Researcher: The target is a TetR family transcriptional regulator.

Target sequence: MASSAPDDAPGQPDAPNRRSQLKSDRRQQLLSAAERLFAERGFLAVRLEDIGAAAGVSGPAIYRHFPNKESLLVELLVGISAGLLAGARAVIDREAETAAALDGLIDFHLDFALGEPDLIRIQDRDLAHLPIAAERQVRKAQRQYVEIWVGVLRELNADLAEADARLMAHAAFGLLNSTPHSLKSADAKPARAVRSRAVMRAMTIAALTAAGP

Starting binder: DPDAAFAAEIREIIERLRRKARSGDDTSDEAAARRRRMRAMAAMLRTLLEATGGKVSLFFQAFRNQLRFMDDPLVRDIRAEIEQVEALFGRYL

In silico complex, binder last:
């Protein structure tokens, strides 16, 4: 079992690594606070100073990391859109069969929807507040993510028209993304979370494998 | 340019993963699955570079989000490469 002793082993120079880690920690504290506040209040209602206060970072120190709240939004939304696209491609490449790839995409999207409900909300509500270049970057990654699903669906059903596969993918995203809302009830318990995931998974598989069109 | 240097280092990791994925002497199902996981990691890293424009801070954020959703067999097979990527964040971020 790993020791809980401090990591300051004798004879190890660790000053440069400690400074780099402290900078990284502060950036992540600001990003985490921004994620929570943007999701709770909406992008427009949040001030950069509110994010600093929530993260425990002084006003001048904020600007060393982020010149404005738009730059925080860029990192959050480019990060999640690039991450989703990369994850979906990894699912495709690690599965030998297309049916297993579809199951993997559903599980991957469910894990994202359950694990990142704040980012989904920010993405749905605040995408238009991105600088134009970043908005184009995010929308491109989103289109490519849809195309992965479309490709898998059409490989499973060669008669499926591209427009229908795209509609099916968007419908699946709508169904899967609703899972966190159903679990935000004040009465929700861990056992219900497991059952709700299983129900949504089964409904999505059934919807995507139904006969015709 | 620190972003360009970072991207070059990521491409070196991608090439090492691709080389590991092409080893063909062992034809077992386990070895085939391991090679597919190596290829999947290489594809993930390449996709992250493309989707983030090679910007270190954006890549870092996207990579962190991905680690939360990776299964245990993928992490075990590519632990060394994950550690290499994380070390680059300490140097470039």
């Amino acid at each position: 079992m790993a020791s809980s002793a401090p990591d300051d082993a004798p004879g190890q120079p660790d000053a440069p690594n400690r400074r780099s880690q402290l900078k990284s920690d502060r950036r992540q504290q600001l990003l985490s606070a921004a994620e929570r506040l943007f999701a709770e209040r909406g992008f427009l209602a949040v001030r950069l100073e509110d994010i600093g206060a929530a993260a425990g970072v002084s006003g001048p120190a904020i600007y060393r990391h982020f010149p404005n709240k738009e730059s925080l939004l860029v990192e959050l939304l480019v990060g999640i859109s690039a991450g989703l696209l990369a994850g979906a491609r990894a699912v495709i490449d690690r599965e030998a069969e297309t049916a297993a790839a579809l199951d993997g995409l559903i599980d991957f999207h469910l894990d994202f929807a359950l694990g990142e409900p704040d980012l989904i909300r920010i993405q749905d509500r605040d995408l238009a507040h991105l600088p134009i270049a970043a908005e184009r970057q995010v929308r491109k990654a989103q289109r490519q993510y849809v195309e992965i699903w479309v490709g898998v669906l059409r490989e499973l059903n060669a008669d499926l028209a591209e427009a229908d596969a795209r509609l099916m993918a968007h419908a699946a995203f709508g169904l899967l993304n609703s899972t966190p809302h159903s679990l935000k009830s004040a009465d929700a318990k861990p056992a219900r979370a497991v059952r709700s995931r299983a129900v949504m998974r089964a409904m999505t598989i059934a919807a995507l494998t139904a006969a015709g069109p | 340019d620190p972003d360009a240097a970072f991207a070059a280092e990521i491409r070196e990791i991608i090439e090492r993963l691709r080389r590991k994925a092409r080893s063909g002497d062992d034809t077992s199902d386990e070895a085939a699955a391991r090679r597919r996981r190596m290829r999947a990691m290489a594809a993930m890293l390449r996709t992250l570079l493309e989707a983030t424009g090679g910007k270190v801070s954006l890549f870092f954020q996207a990579f962190r989000n991905q680690l939360r959703f990776m299964d245990d067999p993928l992490v075990r097979d590519i632990r060394a490469e994950i550690e290499q990527v994380e070390a680059l964040f300490g140097r470039y971020l």

Modeller: Every structure and binding effect here is a computer prediction, not a measurement.

Researcher: Does R36K's neighbourly swap, combined as R36→K + L58→M + Q61→V + F69→L, disrupt the binder's association with the target?

Modeller: Yes, predicted association is severely disrupted. Binder R36 loses its hydrogen bond to the target's R94 backbone, valine gives up Q61's hydrogen bond to target Q28, and L69 keeps only D111 of the target's F108, D111 and F112 patch. New contacts from M58 and V61 apparently cannot compensate, though no single edit can be blamed. The starting design remains the current lead.

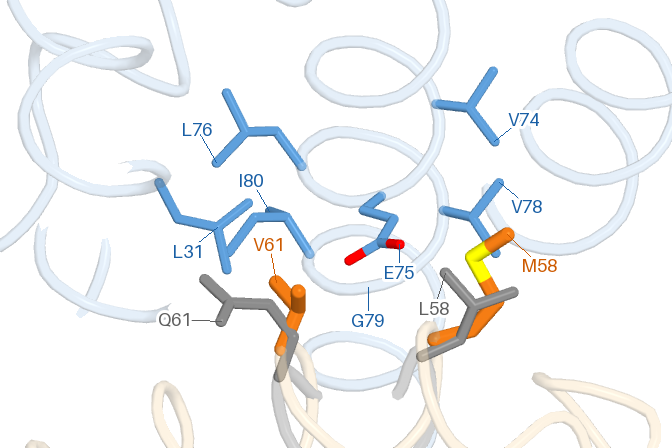
Binder edits Q61→V + L58→M near target L31, V74, E75, V78 and G79, with old side chains gray, new ones orange and target residues blue. Dashes in these pictures mark polar contacts in a single prediction; a bond that most other predictions lack is treated as absent in the text.

Researcher: Is the Q66→N mutant a weaker or stronger partner for the target?

Modeller: Stronger, the prediction suggests, and it becomes the current lead. In the binder's third helix, glutamine rests on target G83 and hydrogen-bonds to the G87 backbone, whereas asparagine only grazes that area. Lost contacts don't explain a gain, but a shorter side chain may fit more easily against this helix face.

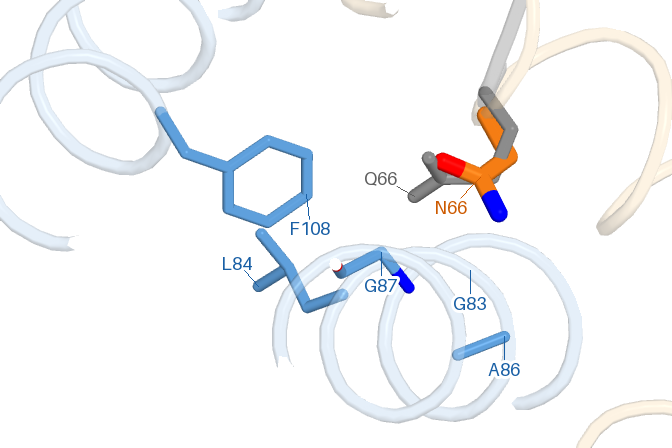
Binder edit Q66→N beside target G83, A86 and G87.

Researcher: Judge A43→T + M44→F + N66→G + D71→P: does binding drop?

Modeller: No, predicted binding climbs, and all four edits enter the current lead. In the binder's second helix, T43 packs against target R89 and D93, hydrogen-bonding to the latter, while F44 extends from target A86 onto G87, where the missing side chain plausibly leaves room for a ring. Binder G66 makes little contact, and P71, in a loop, settles against target R94. The credit belongs to the set.

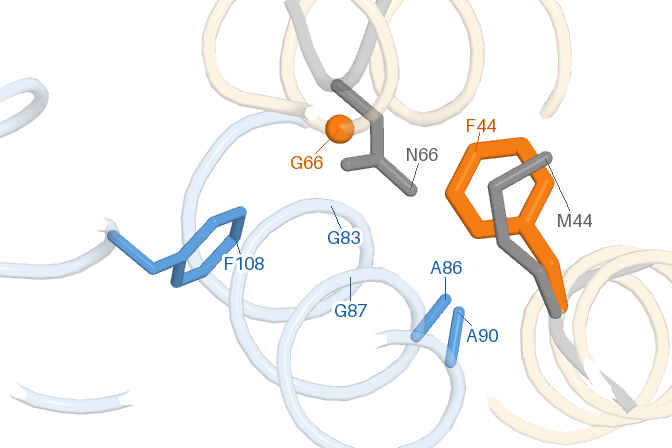
Binder edits M44→F + N66→G near target G83, A86, G87 and A90.

Researcher: Does L93→V disrupt association?

Modeller: No, modelled association is essentially unaffected. The binder's terminal leucine only brushes target K23, and valine finds no lasting contact, so there is probably little to lose. The current lead stays.

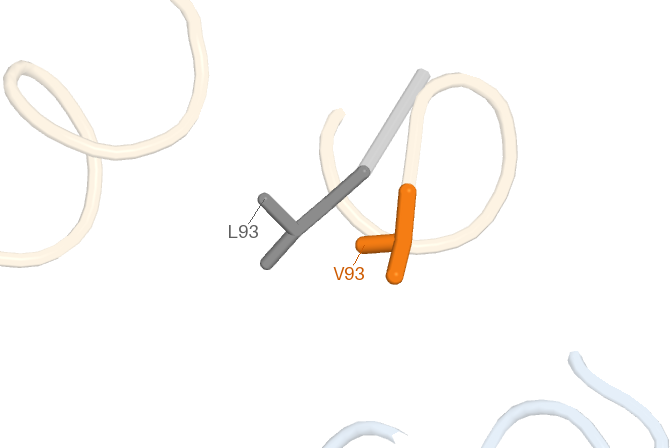
Binder edit L93→V, with no target residue near enough to draw.

Researcher: Does F69→W make a weaker or stronger partner?

Modeller: Apparently neither, in the prediction. Tryptophan keeps the phenylalanine's contacts with target F108, D111 and F112, reaches G83 and L84, and hydrogen-bonds to E116. Meanwhile, binder N65 leaves target I80, and binder R68 loses its hydrogen bond to the target's G115 backbone. Gains and losses may cancel, and the current lead keeps F69.

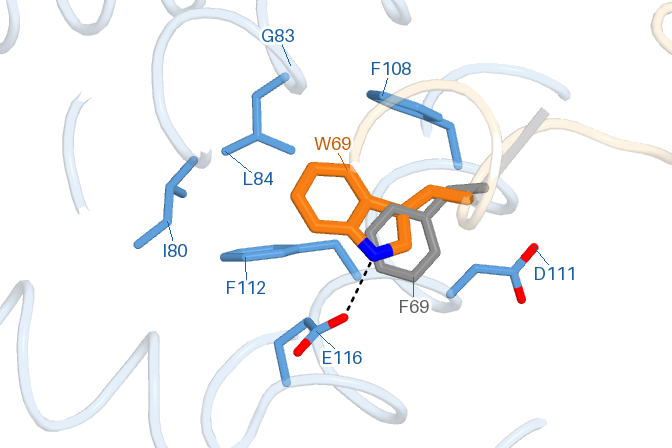
Binder edit F69→W among target L84, F108, D111, F112 and E116.

Researcher: Judge A40→E: does binding drop?

Modeller: Yes, computed binding drops, so the alanine stays. It nestles against target A90, D93 and R94. Glutamate hydrogen-bonds to the R94 backbone but loses A90, and binder R36, one helical turn away, loses its hold on target R94 and A96. The larger, acidic side chain seems to displace a useful neighbour.

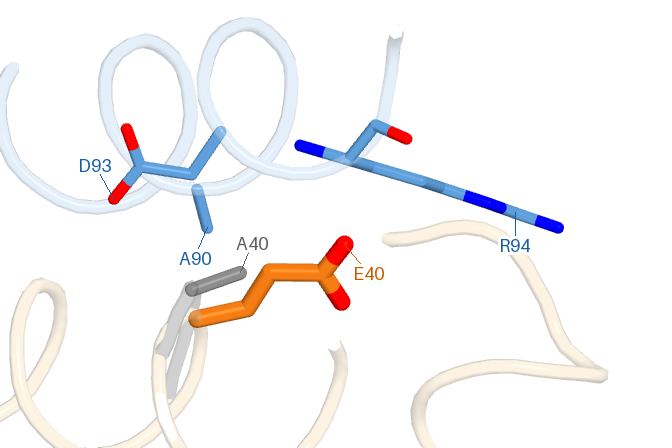
Binder edit A40→E against target A90, D93 and R94.

Researcher: Does A51→M + T52→Q + G53→L + A62→Y disrupt association?

Modeller: Yes, association is predicted to suffer badly, and the current lead stands. Binder M51 adds contact with target A141, while Q52 and L53 hardly engage. Y62 replaces an alanine lying against target G79 and A82, and spreads to E75 and V78. Binder L58 then loses target V74 and V78, and F44 loses target G87. Added bulk may hold the helices apart, though the edits cannot be separated.

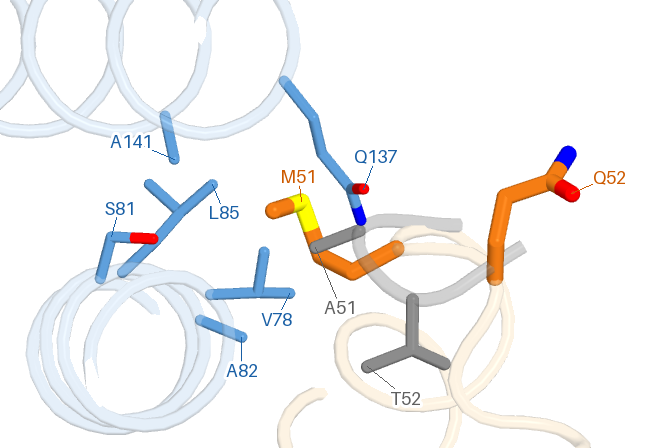
Binder edits A51→M + T52→Q near target A82, Q137 and A141.

Researcher: Is S57→P a weaker or stronger partner?

Modeller: Neither, by the look of the prediction. In the current lead, this serine of the third helix only skims target R27 and E75, and proline does the same. The position seems peripheral, and the edit is not kept.

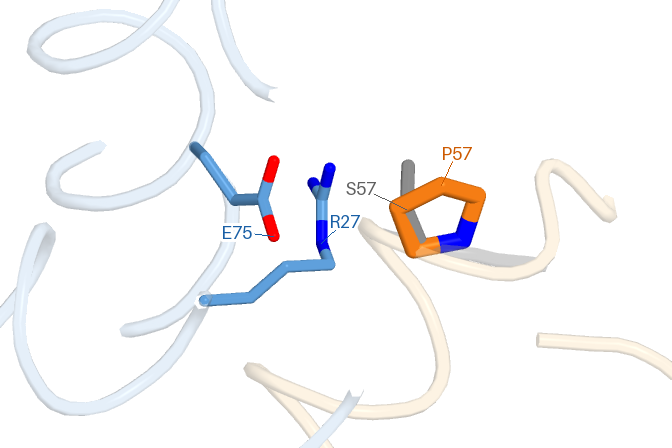
Binder edit S57→P near target R27 and E75.

Researcher: Judge R39→E + A40→S + L48→F + A62→M: does binding drop?

Modeller: Yes, predicted binding drops steeply, and the current lead is retained. No reliable bound arrangement emerges, so only the old contacts offer clues. Binder A40, L48 and A62 sit against target A90, A86 and G79 respectively, and all three grow. E39 also puts an acid where arginine lies near target D93. Crowding and repulsion are plausible but unconfirmed.

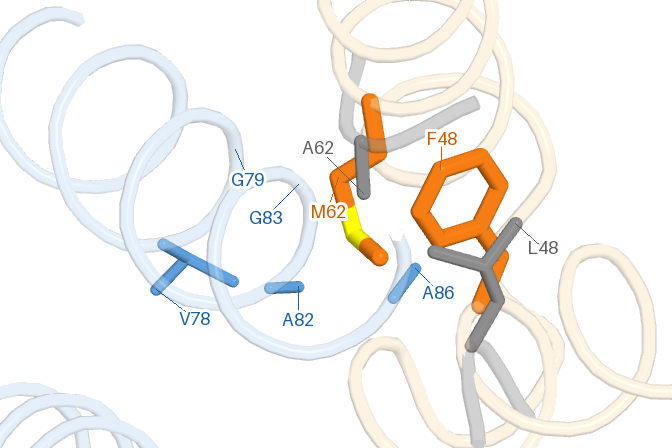
Binder edits A62→M + L48→F near target G79, A82 and A86.

Researcher: Does A40→D disrupt association?

Modeller: Yes, modelled association is severely disrupted, so A40 stays. Aspartate loses the alanine's contacts with target A90 and R94 and puts negative charge close to target D93. As with glutamate, binder R36 lets go of target R94 and A96. Aspartate may fare worse because its shorter side chain cannot carry the charge away from D93.

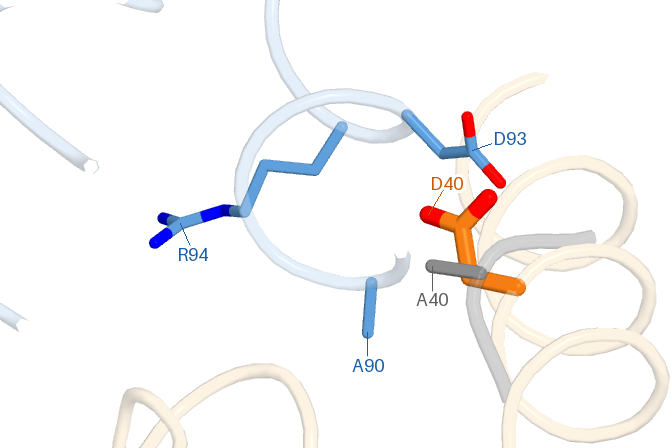
Binder edit A40→D beside target A90, D93 and R94.

Researcher: Is F44→L + T47→V + L58→H + F69→L a weaker or stronger partner?

Modeller: Much weaker, the model indicates, leaving the current lead in place. Binder L44 no longer covers target G87, V47 lacks the hydroxyl that lets threonine hydrogen-bond to target R89, and the more polar H58 loses target V74. L69 keeps the phenylalanine's partners, but binder R68 loses its bond to target G115. Several small losses may add up.

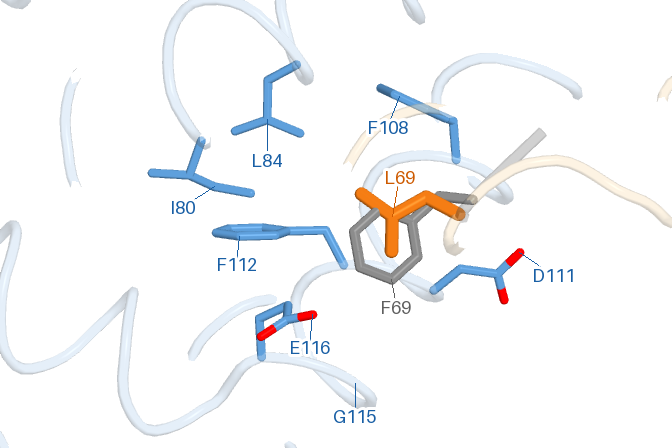
Binder edit F69→L facing target F108, D111 and F112.

Researcher: Judge R36→M + E50→A + A51→I + L74→Y: does binding drop?

Modeller: Yes, expected binding falls sharply, and none of these is kept. Binder M36 lies along target R94, E95 and A96 but cannot donate arginine's hydrogen bond to the R94 backbone. A50 gives up a faint contact with target R89, I51 adds target L85 and A141, and Y74 stays on target R94. The missing bond and bulk at binder position 51 are both suspects.

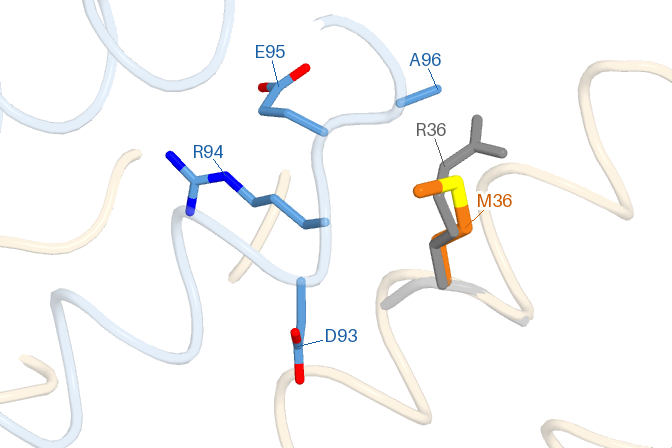
Binder edit R36→M alongside target R94, E95 and A96.

Researcher: Does M70→W disrupt association?

Modeller: No, computed association is about the same, and the current lead is unchanged. This binder loop methionine lightly touches target G87, A90 and F108, while tryptophan rests on A90. There seems to be room for the ring but little reward.

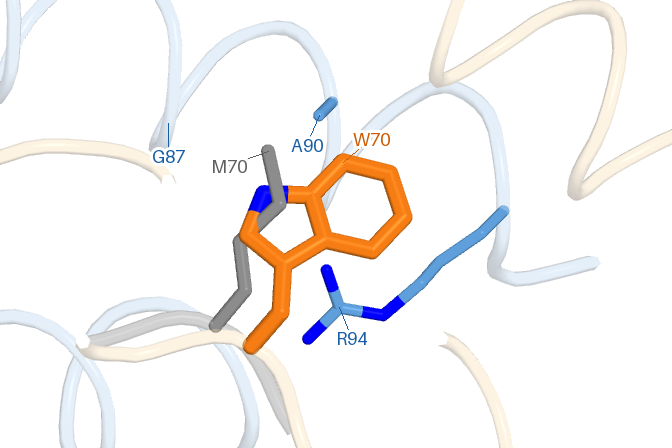
Binder edit M70→W near target G87, A90 and R94.

Researcher: Is R36→Q + L48→R + R68→H + L93→E a weaker or stronger partner?

Modeller: Far weaker, as predicted, with no trustworthy complex to inspect, so the current lead holds. The edits remove binder R36, which bonds to the target's R94 backbone, and R68, which forms a salt bridge with target E116. They also put a charge where L48 meets the nonpolar target A86. Any of these could matter, probably more than the peripheral E93 at the binder's end.

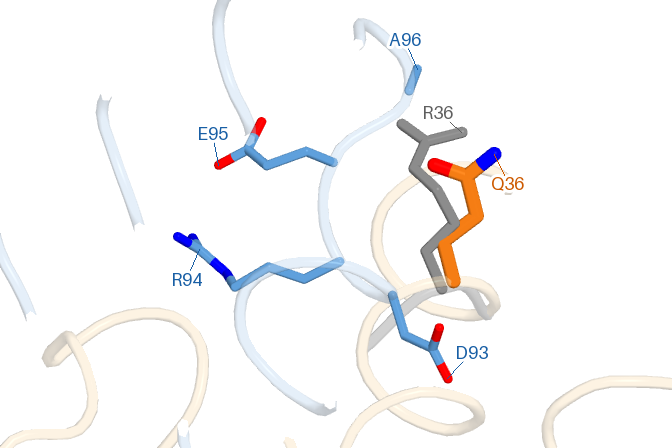
Binder edit R36→Q, overlaid on the current lead's pose, near target R94, E95 and A96.

Researcher: Judge A51→V + A62→W + R68→K + P71→L: does binding drop?

Modeller: Yes, predicted binding drops heavily, and the edits are discarded. Binder V51 keeps the alanine's contacts, and W62 reaches target I80, F112 and L119. But K68, though still positive, loses arginine's links to target G115 and E116, and L71 leaves target R94. As in the mutant carrying Y62, binder F44 and L58 lose contacts, hinting that a large ring here unsettles the fit.

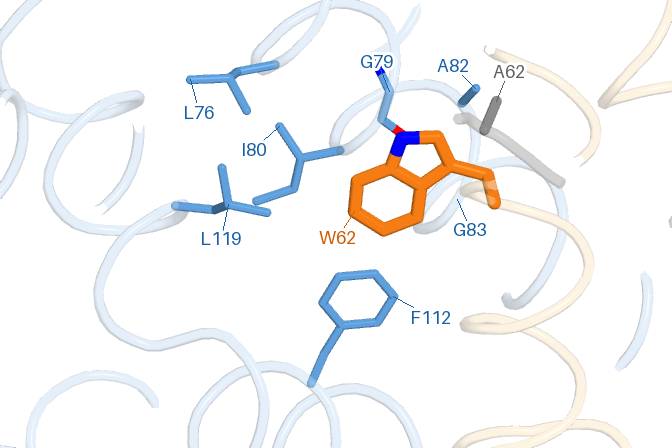
Binder edit A62→W among target G79, I80, F112 and L119.

Researcher: Which design comes out best overall?

Modeller: The one carrying A43→T + M44→F + Q66→G + D71→P. It is predicted to bind far better than the starting design, with a confidently modelled interface.

Final binder: DPDAAFAAEIREIIERLRRKARSGDDTSDEAAARRRRMRAMATFLRTLLEATGGKVSLFFQAFRNGLRFMPDPLVRDIRAEIEQVEALFGRYL

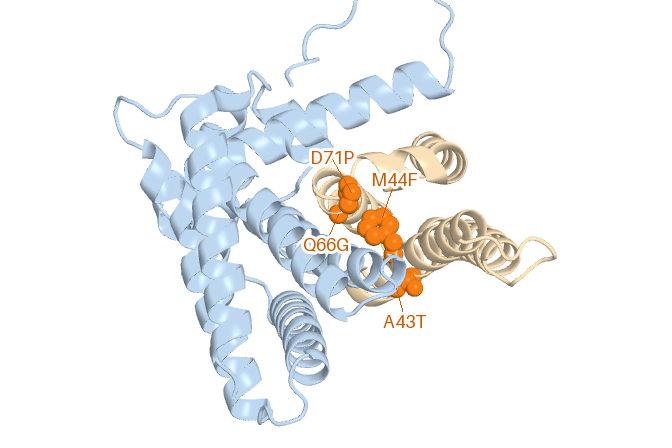
The whole final complex, with the target pale blue, the binder pale orange and side chains that differ from the start as orange spheres.

Researcher: What does this target want from a binder?

Modeller: The predictions favor a close fit along the target's helix face of G79, A82, G83, A86, G87 and A90. On the binder, that means alanine at 40, a short side chain or none at 66, and probably alanine at 51 and 62. Nonpolar F44, L48 and L58 cover the target from V74 to G87, and an aromatic residue at binder position 69 suits target F108 and F112.

Around that core, the favored design uses binder R36 to hold the target's R94 backbone, R68 to engage target G115 and E116, and T43 and T47 to hydrogen-bond to target D93 and R89. Binder positions 57, 70 and 93 tolerate the substitutions tried.

The clearest thing to avoid is an acid at binder position 40. Enlarging 51 or 62 and replacing either arginine also look unfavorable, though that evidence comes only from combined edits. Extra contacts alone bring no predicted gain when their neighbours lose hold.